# Reshaping a minibinder against a Caulobacter iron chaperone

A tyrosine sits on a strand of our target, an iron chaperone from an unclassified Caulobacter. Its ring and hydroxyl give it both a greasy and a polar character, much like the surface around it. Here an 88-residue minibinder is modified against that surface, with each variant built from the best design so far, the incumbent, and compared with it. All structures and binding outcomes are computed, not measured.

Target sequence: MVQSTAASVDDFLREVDLERRPALDRLRSLCRETFGADSELMAFGMPAYGDPKAPWIAFNSQKQHIALYAGQGAIERFGDRLGAASCGKGCIRWRRPDRMDFDVIADILADVKARKASGCA

Starting binder: QQQQQQQQQLQQQKQKAKQRFELKLWYYADEIENENEDMSEEKKEKLKNMLEEIREEFFREVKKTKNGEELKKIMEKFMNLLENVINQ

Predicted complex (target, then binder):
């Protein structure tokens, strides 16, 4: 249900709850650092990164949690290091922004970039 | 050679479309599961089954597309179907 009509990630971040904004700002910084600022766009109502024509990564502020859509492979490879998060088959969910482990998130983003850049899914 | 390059380009486009659609299915499945406290488990399961049916239909439609323009239209159509599921 949560989809933003914002035209930029800057505008998106102005719309999110203040409680979550510092964590989302930091997540944005990691995504920009990993995939390049030029890859940043709004796609499907959320910040997205990687290939502009087929984004590899997206994140959003959902009603109950912060969501990172990193794909099933990343969750399989990093699930043991994501103790504070709830994970689906491609979505990582944090109900508590202060419990996000940004070292693990950085490793996940680097892993996604490495696999997508090589053409592996 | 020209046919081989066109086939290769279209296959790459279809592969990207499938990957992109899978990501959205996860986003929408999470929405159904985590944003519907008042919804019965039976209704949540029905909506998740609808997502799976939409996924299968999307793959069949992607297989039928002959160029990037048709593929884009199919993606847009199925993205709208996913929205309808979560707005029910």
């Amino acid at each position: 249900m949560v989809q933003s009509t914002a035209a930029s990630v800057d505008d998106f971040l102005r719309e999110v709850d203040l409680e979550r904004r510092p964590a989302l700002d930091r997540l944005r910084s990691l995504c920009r650092e990993t995939f390049g600022a030029d890859s940043e766009l709004m796609a499907f109502g959320m910040p997205a990164y990687g290939d502009p024509k087929a984004p590899w990564i997206a994140f959003n502020s959902q009603k109950q949690h912060i969501a990172l859509y990193a794909g099933q492979g990343a969750i399989e490879r990093f699930g043991d290091r994501l103790g504070a998060a709830s994970c689906g088959k491609g979505c990582i969910r944090w109900r508590r922004p202060d419990r996000m482990d940004f070292d693990v998130i950085a490793d996940i983003l680097a892993d996604v970039k490495a696999r997508k850049a090589s053409g592996c899914a | 050679q020209q046919q081989q390059q066109q086939q290769q380009q279209l296959q790459q486009q279809k592969q990207k479309a499938k990957q992109r659609f899978e990501l959205k299915l996860w986003y929408y499945a999470d929405e159904i599961e985590n944003e519907n406290e008042d919804m019965s488990e039976e209704k949540k399961e029905k909506l998740k089954n609808m997502l799976e049916e939409i996924r299968e239909e999307f793959f069949r439609e992607v297989k039928k597309t002959k160029n990037g323009e048709e593929l884009k239209k199919i993606m847009e159509k199925f993205m709208n179907l996913l929205e309808n599921v979560i707005n029910q």

The starting binder has no reliably modelled position on the target.

## Y27W and D30F

Y27W and D30F are predicted to make the binder less potent than the starting design. Both put larger aromatic groups on helix 1, and one removes a negative charge. Neither design docks convincingly, so contacts cannot explain the decline. The pair is dropped.

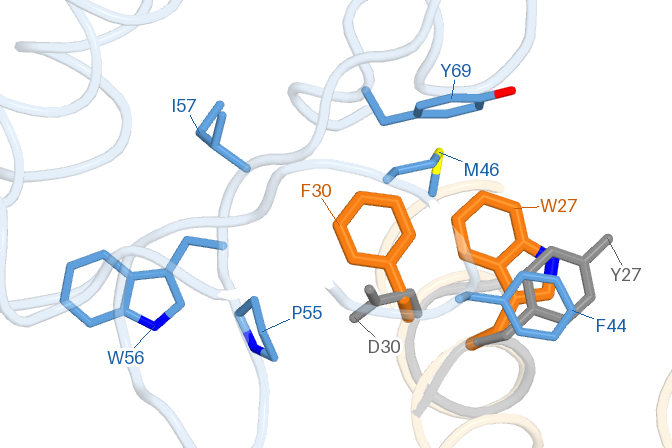
Y27W and D30F near target F44, M46 and Y69, with the old binder laid onto the new pose, old side chains in gray, new ones in orange and target residues in blue. Here and below, any dashes link polar atoms that lie close in one sampled model; the text counts only contacts that most of the models share.

## N34E and E35D

The variant with N34E and E35D, modelled with the target, seems no different as a binder. E34, at the end of helix 1, only grazes target Q62 and K63, while D35 in the following loop brushes target M1. The starting design stays.

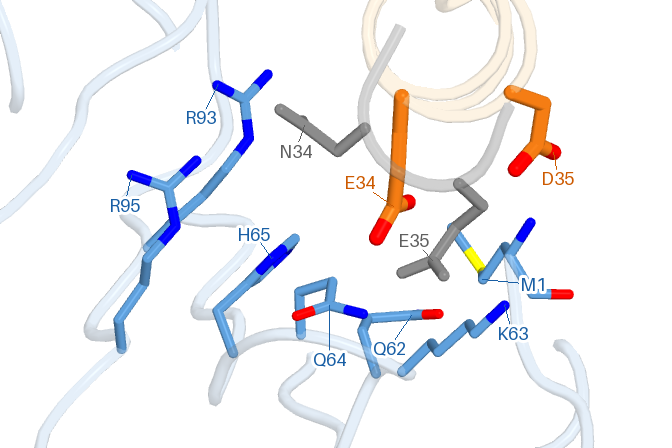
N34E and E35D beside target M1, Q62 and K63.

## W26D

Once W26D is introduced, predicted binding becomes far tighter. The binder now has a credible pose, with D26 on helix 1 resting against G90 in a target loop. Tryptophan may be too bulky here, whereas a small acid could suit a loop that also carries K89. This variant becomes the incumbent.

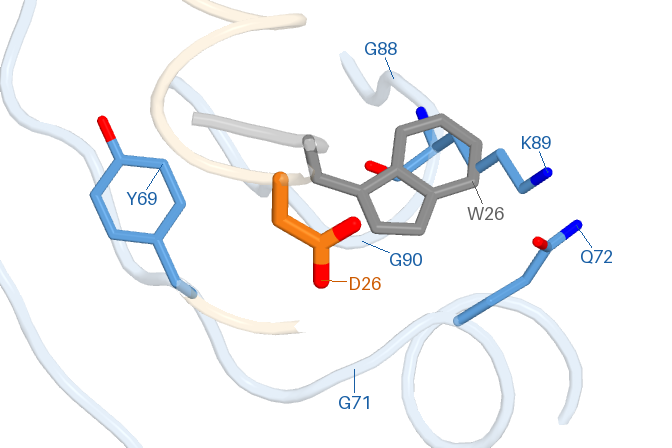
W26D beside target Y69, K89 and G90.

## D30R and E33N

With D30R and E33N, computed binding worsens sharply, and the pose becomes uncertain. In the incumbent, D30 on helix 1 hydrogen-bonds to target Q62, H65 and Y69, lies against Y69 and C91, and forms a salt bridge with R93. Binder E33 only skims that arginine. Putting a positive charge where D30 was is the likelier culprit, though the replacements are not separated. Both are discarded.

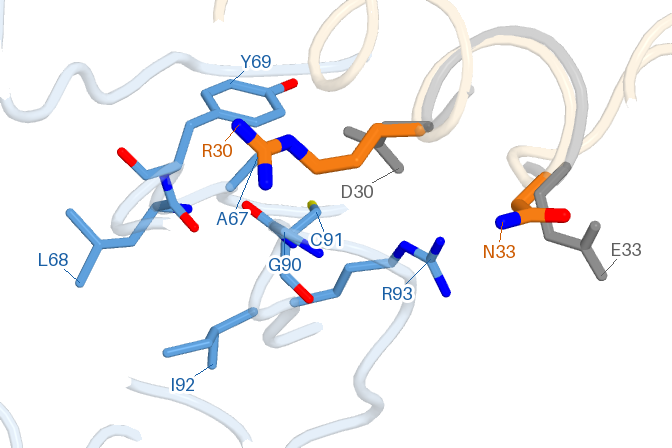
D30R and E33N laid onto the earlier design's pose, near target Y69, C91 and R93.

## R20F and K24M

Under R20F and K24M, predicted binding deteriorates relative to the incumbent. Both helix 1 positions still meet target F44, and F20 keeps the contact with target A54. However, R20's hydrogen bond to the target K53 backbone disappears, as does binder D30's to target Q62. The greasier side chains apparently offer too little in return, and neither is kept.

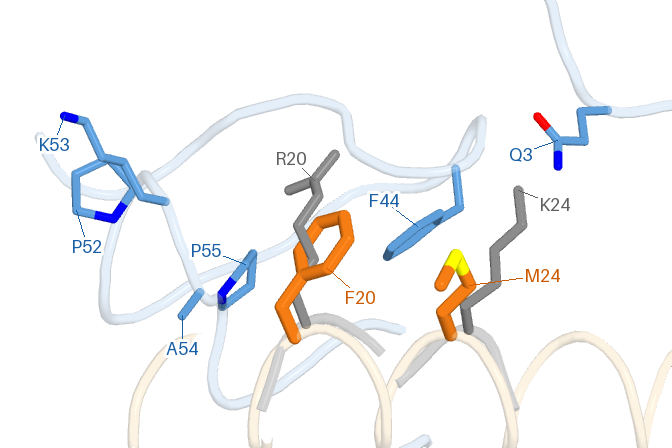
R20F and K24M around target F44, K53 and A54.

## M75Y

M75Y is expected to leave the binder about as potent as the incumbent. The methionine on helix 3 has no lasting target contact, and tyrosine only just reaches target F44. Binder Y28 also gains a contact with target M1, without evident benefit. M75 stays.

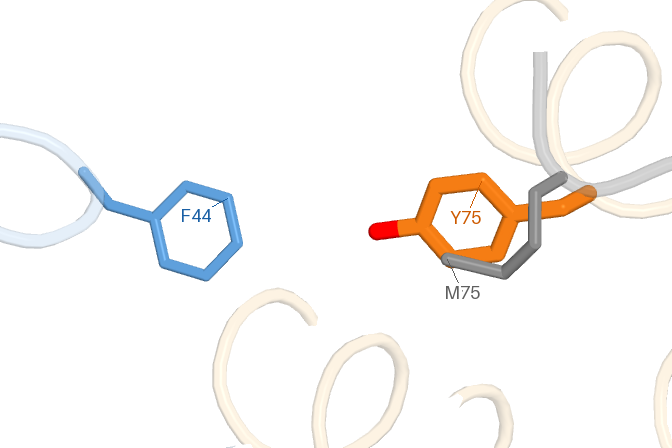
M75Y next to target F44.

## D26E, N34P and E37R

The variant carrying D26E, N34P and E37R is modelled as a weaker binder. E26 still lies against target G90, but P34 loses the contact with target H65, and R37 in the loop loses a faint one with Q64. New contacts from binder E33 and E35 to target R93 and Q64 do not make up the difference. Proline may distort the end of helix 1, although any of the replacements could contribute. None is carried forward.

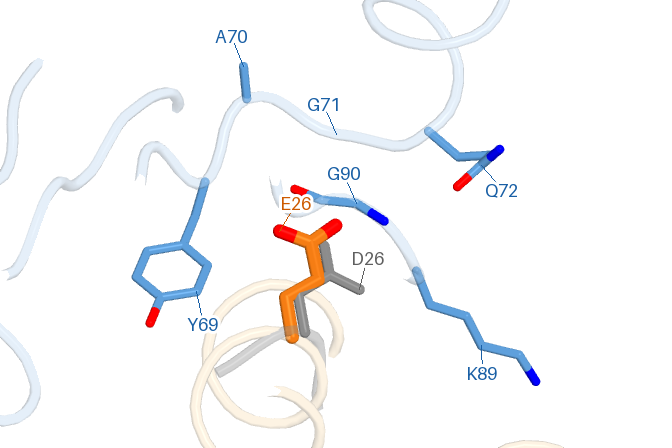
D26E near target Y69, K89 and G90.

## Q19Y

With Q19Y in place, the binder's predicted hold becomes weaker. Q19 on helix 1 touches target A54 and hydrogen-bonds to K116 and the backbone of P55. Tyrosine instead leans on target W56 and K116, making neither bond. The amide's polar contacts seem more valuable than the ring's added surface, and Q19 remains.

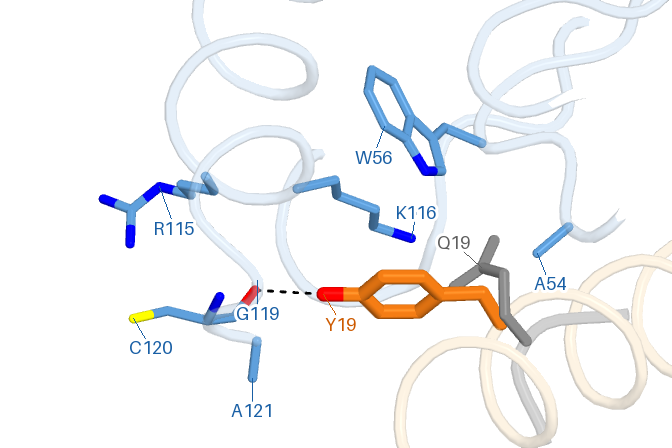
Q19Y among target A54, W56 and K116.

## L23I

Computed binding worsens with L23I. Leucine on helix 1 nestles among target F44, P55, A58 and Y69, while isoleucine reaches only F44. The two have identical atoms, but isoleucine branches closer to the backbone, which suggests that this hydrophobic patch selects for shape. The incumbent keeps L23.

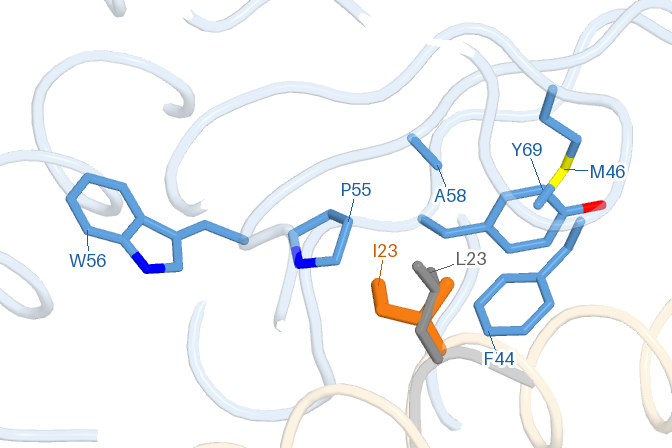
L23I facing target F44, P55, A58 and Y69.

## Y28L, A29F and E45Q

Together, Y28L, A29F and E45Q improve predicted binding over the incumbent. On helix 1, A29 has no persistent target contact, but F29 lies against target K89, whose long side chain can suit an aromatic ring. A close approach between the positive charges of binder R55 and target K89 also disappears.

Position 28 and position 45, on helix 2, make no stable target contact before or after. F29 is thus a plausible contributor, but it is not tested alone. All three enter the new incumbent.

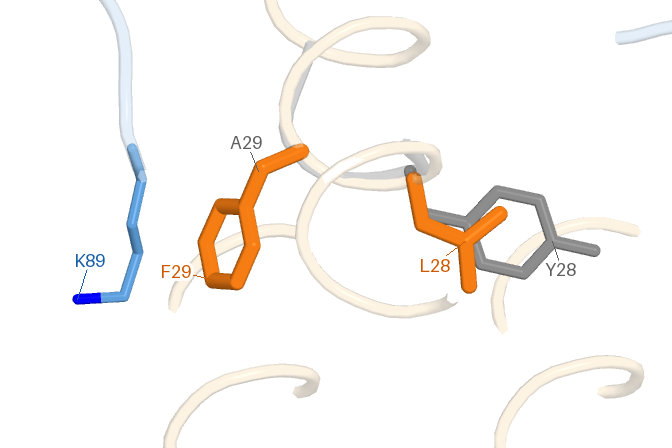
A29F and Y28L with target K89.

## N36G and E52K

N36G and E52K leave modelled potency roughly unchanged. The loop glycine gives up a glancing contact with target Q64, and K52 on helix 2 loses the salt bridge to target K89. Meanwhile, binder N34 gains hydrogen bonds to target Q62 and the Q64 backbone, perhaps offsetting the loss. The incumbent stands.

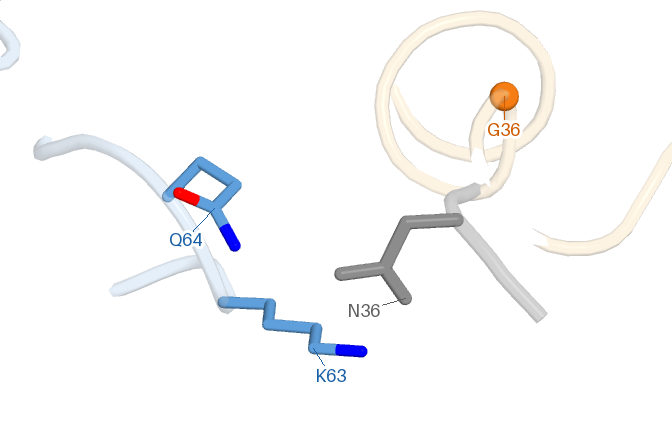
N36G beside target K63 and Q64.

## F29Q and D30Q

In the model, the F29Q and D30Q variant is a far weaker binder. Q29 scarcely reaches target K89. Q30 still meets target Y69 and C91, but trades the R93 salt bridge for a hydrogen bond and loses the bonds to Q62, H65 and Y69. Binder E31, E33 and N34 also lose their respective links to target Q62, R93 and H65, though binder D26 gains contact with target Y69.

As with D30R, the damage suggests a need for aspartate here, but losing F29 may share the blame. Both replacements are dropped.

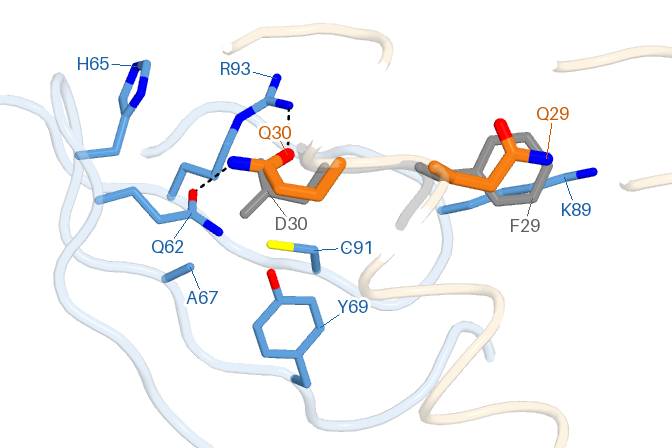
D30Q and F29Q amid target Q62, H65, Y69, K89 and R93.

## R20F and F29Y

Once R20F and F29Y are made, predicted binding is neither appreciably tighter nor weaker. Y29 preserves a ring against target K89. F20 retains contact with target F44 and A54 without the K53 backbone bond, and binder M79 slips away from F44. This hints that the earlier decline with R20F owed something to K24M, though the backgrounds differ. Neither replacement is adopted.

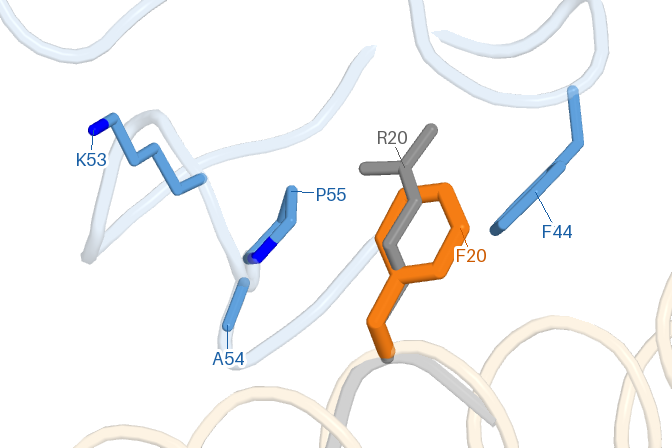
R20F near target F44, K53 and A54.

## Q12I

Modelled binding holds with Q12I. This position lies early in helix 1, where neither side chain engages the target consistently, so its polarity probably matters little. Q12 is retained.

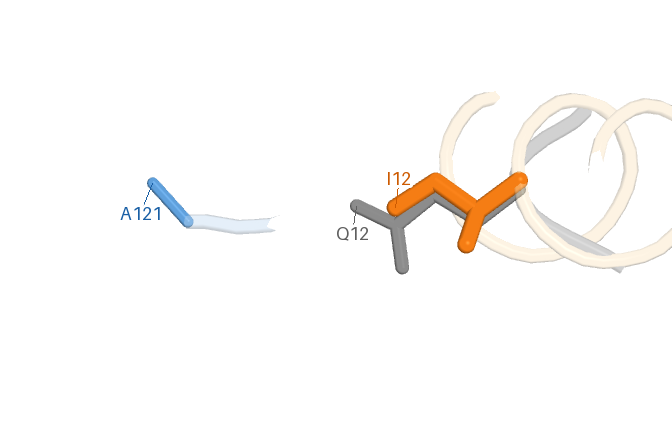
Q12I with target A121.

## R20S and E52L

With R20S and E52L, computed binding stays level with the incumbent. Serine keeps only the contact with target A54, and leucine cannot form E52's salt bridge to target K89. Binder E22 and D26 pair with that lysine instead, although binder R55 brings its positive charge close again. Nearby acids may be able to substitute for one another. The incumbent is unchanged.

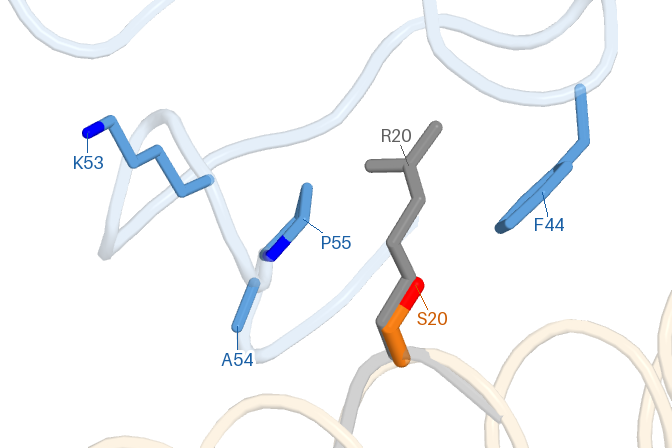
R20S beside target F44, K53 and A54.

## Y27W and F29A

Y27W and F29A are predicted to render the binder less potent. W27 touches the same target residues as Y27, namely Q3, M46 and Y69, while A29 no longer reaches target K89. That fits a useful role for a ring at position 29, although tryptophan could also fit less well. Both are left behind.

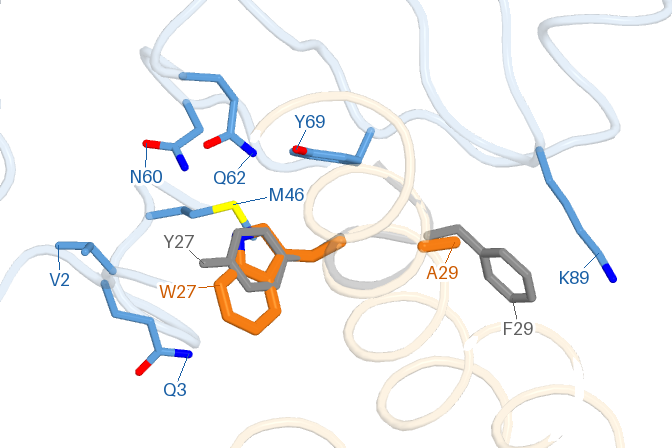
Y27W and F29A with target Q3, M46, Y69 and K89.

## E31V and N34T

The E31V and N34T variant is modelled as a stronger binder. On helix 1, valine gives up E31's contact with target M1 and its hydrogen bond to Q62, which it now only brushes. T34 lies against target H65 and R93, just as N34 does. These contacts do not explain the gain, and neither replacement can claim it alone. Both join the incumbent.

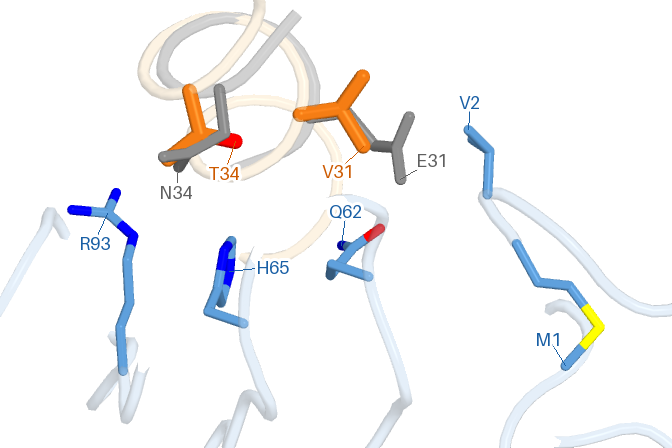
E31V and N34T near target M1, Q62, H65 and R93.

## N49D

After N49D, the binder is expected to bind about as tightly as before. Neither residue at this helix 2 position has a sustained target contact, so the added charge seemingly finds no partner there. N49 stays.

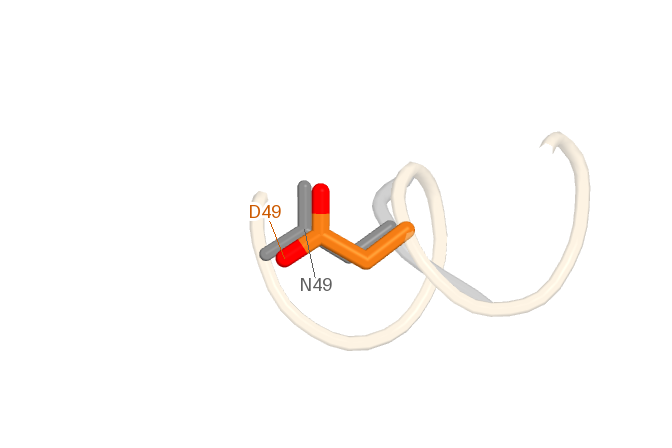
N49D, with no target residue close enough to be drawn.

## The resulting design

The best design carries W26D, Y28L, A29F, E31V, N34T and E45Q. It is predicted to bind far better than the start, with a confidently modelled interface.

Final binder: QQQQQQQQQLQQQKQKAKQRFELKLDYLFDVIETENEDMSEEKKQKLKNMLEEIREEFFREVKKTKNGEELKKIMEKFMNLLENVINQ

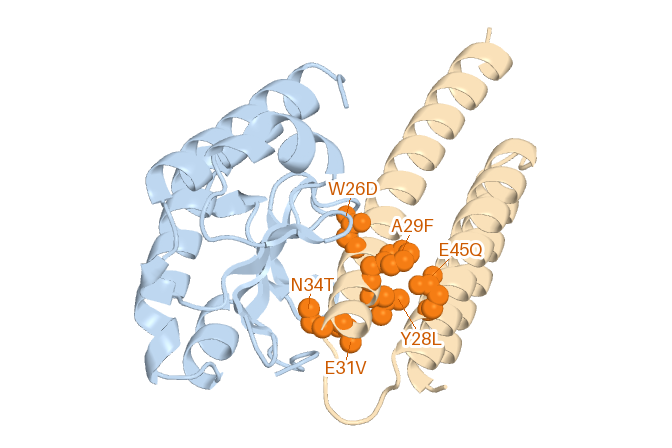
The whole final complex, with the target in pale blue, the binder in pale orange and side chains that differ from the start as orange spheres.

## What this target wants from a binder

The predictions favor an interface carried by helix 1, with aspartates at positions 26 and 30. D26 fits against target G90 and is the only replacement shown to give a large gain by itself. D30 ties together target Q62, H65, Y69 and R93, and both variants that replace it in a well-placed binder fare far worse.

Around these acids, the models favor leucine at 23 for the patch between target F44 and Y69, and glutamine at 19 for hydrogen bonds to target P55 and K116. Binder Y27 covers target M46 and Y69, and either phenylalanine or tyrosine at 29 appears to suit target K89. V31 and T34 are favored as a pair. Salt bridges from binder K16, E33, E35 and E52 to target D51, R93, K63 and K89, respectively, line the edges, though position 52, like 20, seems tolerant of change.

The predictions argue against tryptophan at 26, removing the charge at 30, isoleucine at 23 and tyrosine at 19. With less certainty, they also discourage proline at 34 and losing the ring at 29. Lone replacements away from the interface, at 12, 49 and 75, bring no predicted benefit.